Redesigning a minibinder against a helix-turn-helix regulator

The target is a helix-turn-helix transcriptional regulator from Eubacteriales.

Target sequence: MSPLSERLILLREQHRLPQRTVAEAIQITMRAYQRYEYGEREPQLSTVIALAKFYHISLDELVFGPKKSQVPPNGKDSL

Starting binder: NRGRGGGAAEEEEQRRSARRFLRRNLERALREYGRYITRAERRELEDIGRRLRRPDITAAELKRALHRLVRILLRAVARYEEDMRRRRRYQ

Here is the predicted structure of the unmutated complex.
Amino acid sequence: MSPLSERLILLREQHRLPQRTVAEAIQITMRAYQRYEYGEREPQLSTVIALAKFYHISLDELVFGPKKSQVPPNGKDSL
Amino acid sequence: NRGRGGGAAEEEEQRRSARRFLRRNLERALREYGRYITRAERRELEDIGRRLRRPDITAAELKRALHRLVRILLRAVARYEEDMRRRRRYQ
Repeated sequence: MSPLSERLILLREQHRLPQRTVAEAIQITMRAYQRYEYGEREPQLSTVIALAKFYHISLDELVFGPKKSQVPPNGKDSL
Repeated sequence: NRGRGGGAAEEEEQRRSARRFLRRNLERALREYGRYITRAERRELEDIGRRLRRPDITAAELKRALHRLVRILLRAVARYEEDMRRRRRYQ
């Protein structure tokens, strides 16, 4: 299981989306998307770009993982 | 403590995974879009490939390699799409 596969699962679960919805949003088959999550196939870079755009995260975050402890120092808003 | 000594080992795994991802996608871009990659861009991809073979490549270098590869790939895809539109117009 690659770090990228693990991040894809976490991102999708955080957004409470089924695999079909993510696959349709980035215009690939649900089976192709499932293979990326299961670590059976590595996504093409174009697919990773589309996923980063869909989730509104940087490409760096998706490819390299999130930076630790980048919570803003202001603890006022928890929503 | 089950936090496993973490930051350095995790960053190392992420670097190795990202390096492999970039190498595979560099090869794929040449294979799939080689006709739409300029000579200057091909030389840049060759430089990226040499850097990706270094065991001491840094995370900063990997991030730069990612952004260089993405720029080249998106331009190649745009040229492919333009070519497809032109072929439809002329049968």

Every structure and effect on binding described here is a computed prediction, not a measurement.

Trial 1 mutates the starting binder, which serves as the parent, with G7H, A18I, F21Y and L66E, and pushes predicted binding sharply downward. In the parent, F21 in helix 1 lies against target L4, E42, L45, V48 and V63, while L66 in helix 3 meets target L59, V63 and F64. The mutant cannot be placed reliably on the target. Adding a hydroxyl and a charge at this largely nonpolar surface is a plausible cause, although A18I also enlarges a side chain beside target F64.

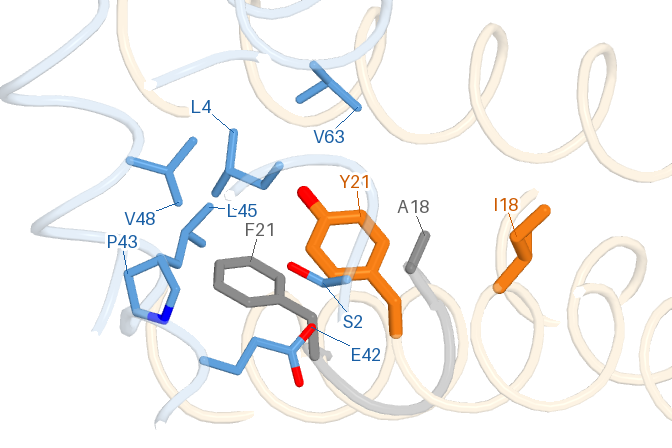
Binder mutations F21Y and A18I near target L4, E42, L45 and V63, with old side chains gray, new ones orange and target residues blue. Dashes in these pictures mark polar contacts in a single prediction; the description keeps to bonds found in a majority of the models.

Trial 2 combines E10D, K63R, A65L and V70A, probably a neutral change for binding. Binder K63 rests on target D60 and F64; arginine keeps those contacts and adds a salt bridge to D60. Shortening V70, meanwhile, loosens its contact with target L45 and I49. Gain and loss may cancel, or both may be small. The parent stays.

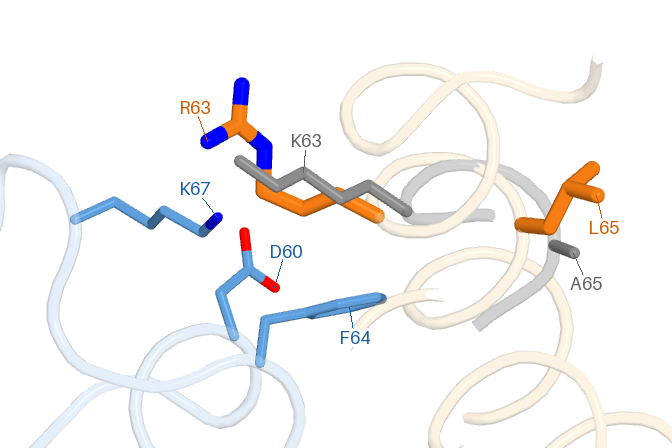
Binder K63R and A65L with target D60, F64 and K67.

Following E13D, R20E and L62Q in trial 3, predicted binding is greatly reduced, and no dependable complex emerges. In the parent, E13 touches target P3, R20 has no lasting partner and L62 lies against target F64. A polar amide may cover that aromatic ring less well than leucine does.

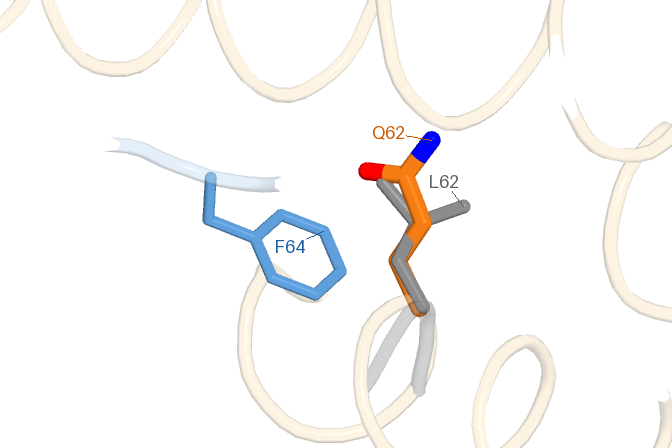
Binder L62Q beside target F64.

With E10D, F21P and E32K in trial 4, predicted affinity falls steeply. The binding mode becomes uncertain. E10D was tolerated in trial 2 and E32 only grazes target Q44, so suspicion falls on F21P, which removes a broadly contacting ring and puts proline into a helix.

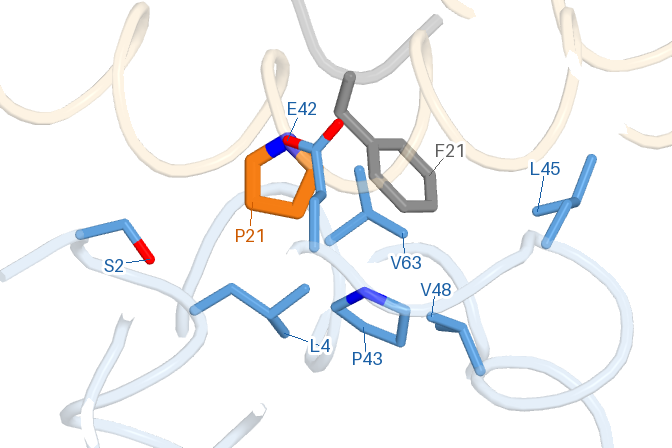
Binder F21P near target L4, E42, L45, V48 and V63.

In trial 5, the mutant carrying S17P, F21N, N25F and E32L is predicted to be far worse than the parent, with no well-defined placement. Binder S17 normally touches target P3, and N25 hydrogen-bonds to the backbone of target L45. Phenylalanine's side chain cannot make that bond, asparagine is a poor substitute for the ring at 21, and proline may distort helix 1. Any of these could contribute.

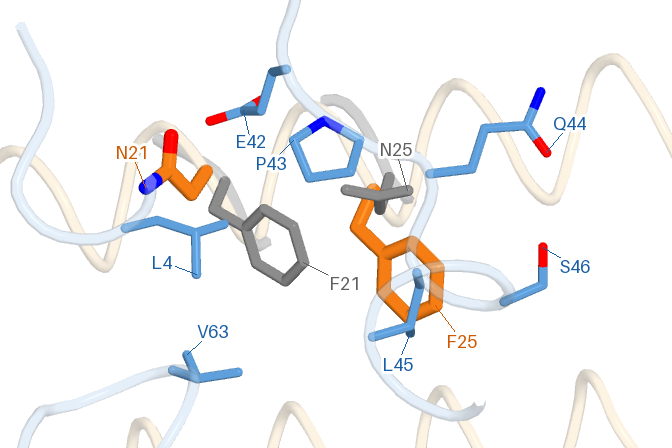
Binder F21N and N25F near target E42, Q44, L45 and V63.

Trial 6 makes the single mutation L69W, which drives predicted binding far down. Tryptophan contacts target L45 just as leucine did, and binder R28 even gains a hydrogen bond to the backbone of target E42. The contacts do not explain the loss, though the large ring may fit poorly here.

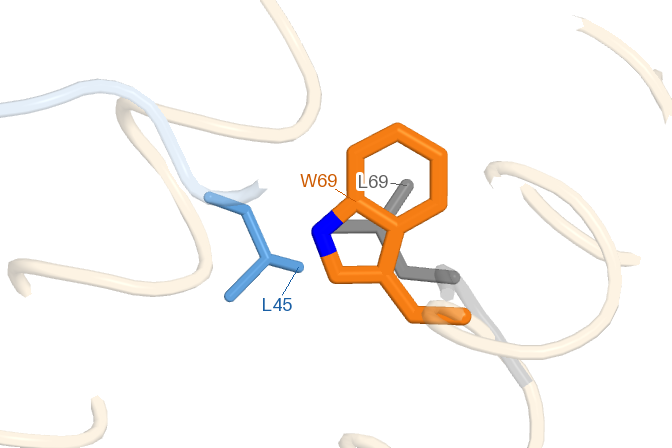
Binder L69W beside target L45.

Trial 7, with R20H, E32R and L69N, probably gives a much weaker binder. Its position on the target is unresolved. Of the three original residues, only L69 makes a firm target contact, with L45. Together with trial 6, this suggests that the site suits a medium-sized nonpolar side chain.

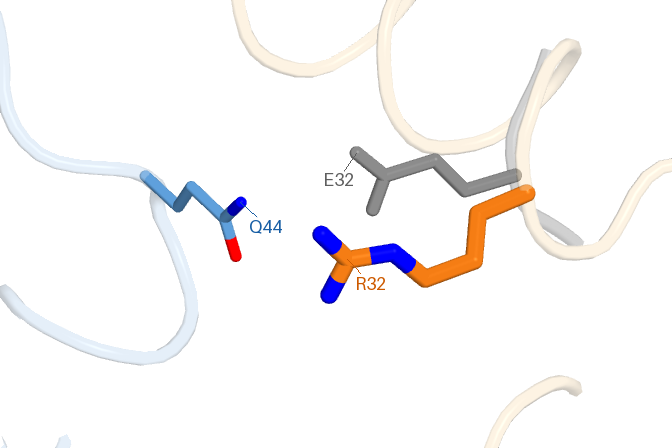
Binder E32R beside target Q44.

After A59I in trial 8, modelled binding is enhanced. Alanine at this helix 3 position has no steady contact, whereas isoleucine reaches target F64, although binder L66 loses its own contact with that ring. The longer, branched side chain presumably covers more of the nonpolar surface. As the only mutation, A59I earns the credit, and this design becomes the parent.

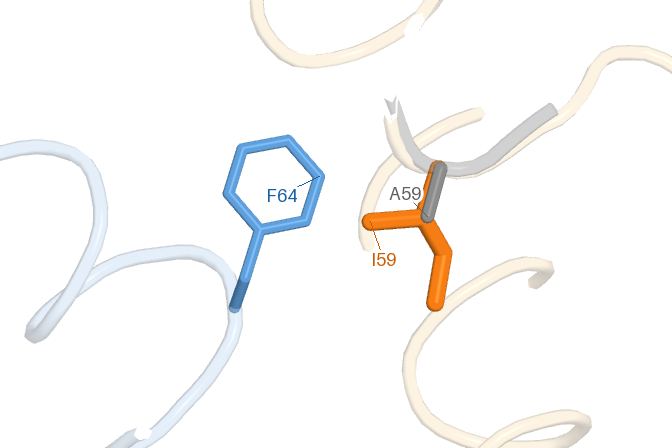
Binder A59I beside target F64.

For F21M, R24K, L62M and L66E in trial 9, expected affinity drops far below the parent's. No reliable complex is found. The parent's R24 forms a salt bridge with target E42, which lysine could in principle keep, and both methionines remain nonpolar. The harshest change is L66E, which places a charge where leucine meets target L59 and V63, but its effect is not isolated.

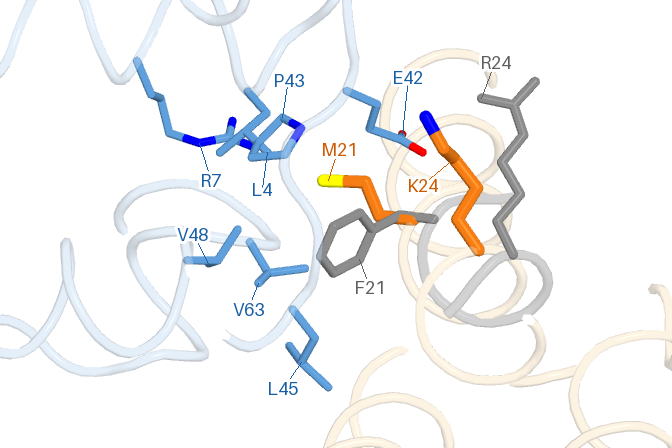
Binder F21M and R24K near target R7, E42, L45 and V48.

Trial 10 sets E11S, K63L and L69W against the parent, and the prediction is much worse, leaving the binding geometry unclear. K63L removes a positive charge beside target D60, while E11 has no steady contact to lose. L69W was damaging alone and may be enough to explain the result.

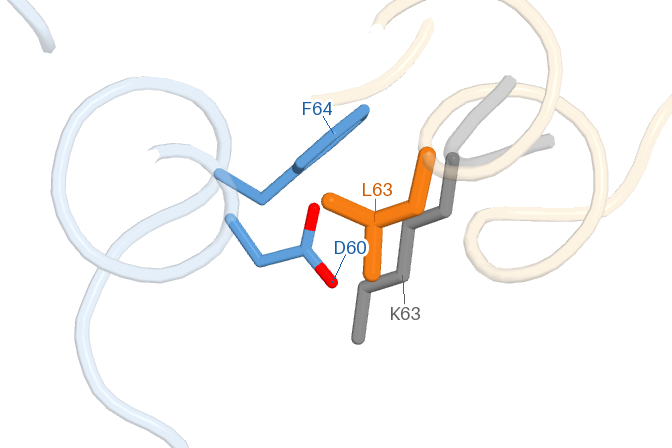
Binder K63L with target D60 and F64.

In trial 11, Q14L, V70A and V77M push predicted binding upward. Glutamine 14 of the binder touched target P3; leucine instead meets target F64, a good nonpolar match. Methionine at 77 reaches target S46, where valine had no steady contact. Binder L73 also picks up target S46 and L66 regains target F64, while F21 loses target V63. A70 only brushes target L45, I49 and L59, so the new contacts at 14 and 77 are the likelier source of the gain. All three mutations pass into the new parent.

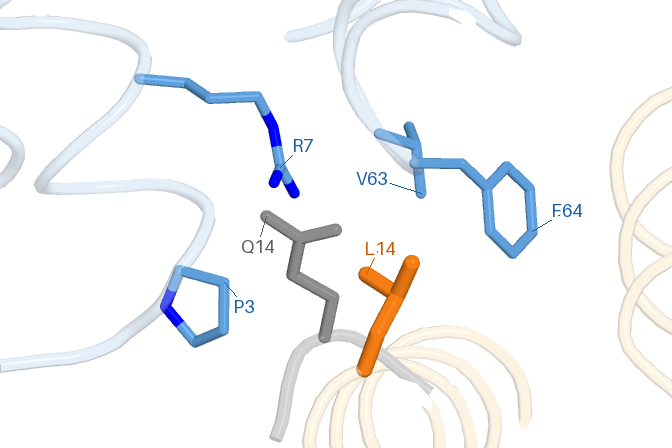
Binder Q14L near target P3, R7, V63 and F64.

Trial 12 introduces F21L, R24H and N25T, and the result is probably a far poorer binder. L21 keeps target V48 and picks up V63 but gives up E42 and L45, and H24 loses the salt bridge to target E42. T25 preserves the hydrogen bond to the target L45 backbone. The losses at 21 and 24 are thus the likelier explanation, and new contacts from binder L14 and L66 evidently do not compensate.

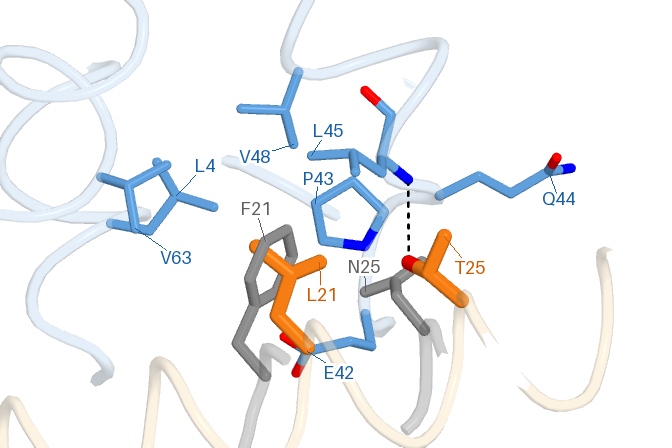
Binder F21L and N25T near target E42, L45, V48 and V63.

Following R89G in trial 13, computed binding is essentially unaltered. Neither side chain at this position near the binder's C terminus holds on to the target, which fits the lack of effect. The mutation is not kept.

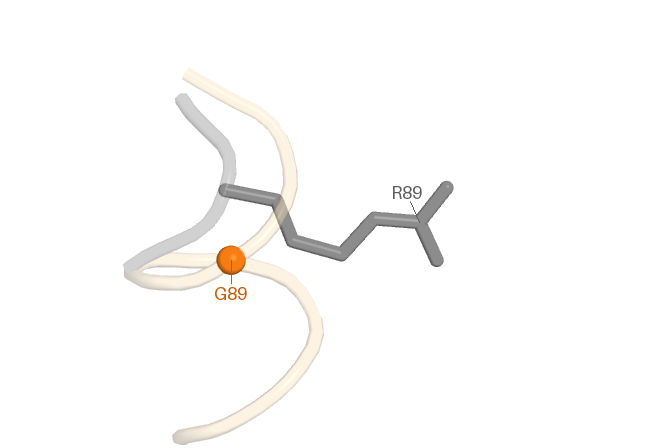
Binder R89G, with no target residue close enough to be drawn.

With R24K, L66H and L73I in trial 14, predicted affinity decreases greatly relative to the parent. The model cannot settle on a complex. L66 had contacted target L59, V63 and F64, and L73 target L45 and S46. Histidine, like glutamate earlier, may be too polar for position 66, although the two conservative mutations could also matter.

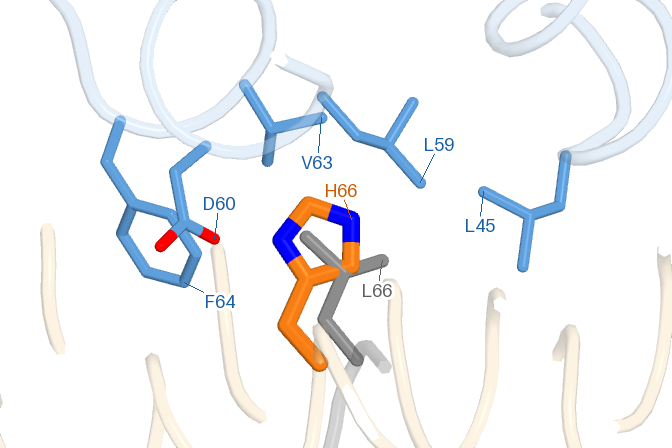
Binder L66H near target L45, L59, V63 and F64.

In trial 15, the combination A8E, E10R, E13I and L26Q is predicted to bind better than the parent. All four lie in helix 1. I13 merely grazes target P3, as glutamate did; R10 loses a faint contact with target K68; and positions 8 and 26 have no steady partner before or after. The contacts leave this gain unexplained. The four mutations are carried forward together.

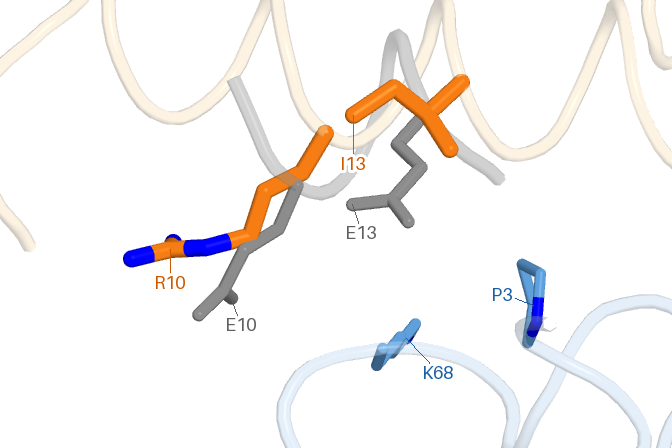
Binder E13I and E10R with target P3 and K68.

Trial 16 applies L14F, L62H, A70K and L74H, sending predicted binding steeply downward. The mutant finds no convincing position. In the parent, L14 and L62 contact target F64, L74 meets target I49, and A70 sits near target L45, I49 and L59. Three polar or charged side chains facing these nonpolar residues probably cost a good deal, and the larger ring at 14 cannot be judged separately.

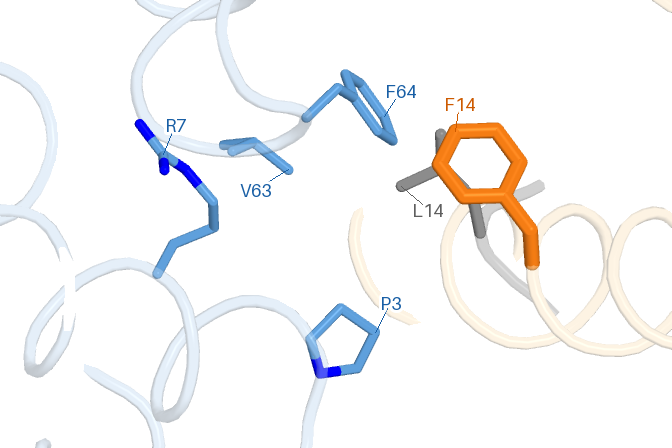
Binder L14F near target P3, R7, V63 and F64.

The best design is that of trial 15, carrying A8E, E10R, E13I, Q14L, L26Q, A59I, V70A and V77M. It is predicted to bind far better than the starting design, with a confidently modelled interface.

Final binder: NRGRGGGEAREEILRRSARRFLRRNQERALREYGRYITRAERRELEDIGRRLRRPDITIAELKRALHRLARILLRAMARYEEDMRRRRRYQ

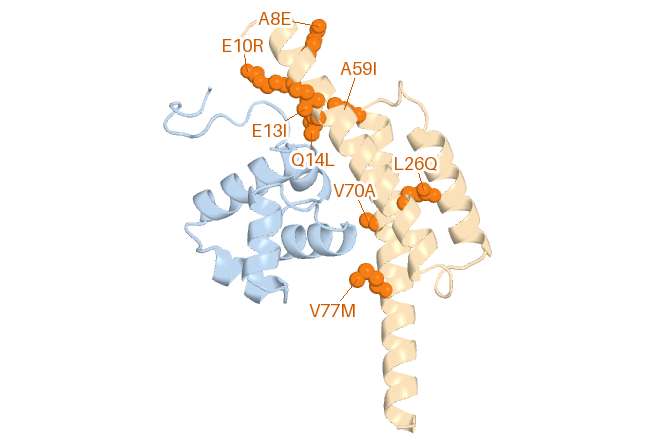
The final complex, with the target pale blue, the binder pale orange and side chains that differ from the start as orange spheres.

The predictions favor nonpolar coverage of two neighboring areas of this target. Around target F64, the binder uses L14, A18, I59, L62 and L66, with isoleucine at 59 the one improvement shown in isolation. Around target L45, S46, V48 and I49, it uses F21, L69, L73, L74 and M77, and alanine suffices at 70. Polar partners complete the interface: R24 pairs with target E42, N25 bonds to the target L45 backbone, H67 bonds to target D60, and either lysine or arginine suits position 63 beside that same acid.

The predictions argue against tryptophan at 69 most directly. From combined mutations, they also argue against replacing F21 or R24, placing proline in helix 1, and putting polar or charged side chains at 62, 66, 69, 70 or 74. What they favor is keeping that core intact and extending nonpolar contact at its edges, especially toward target F64.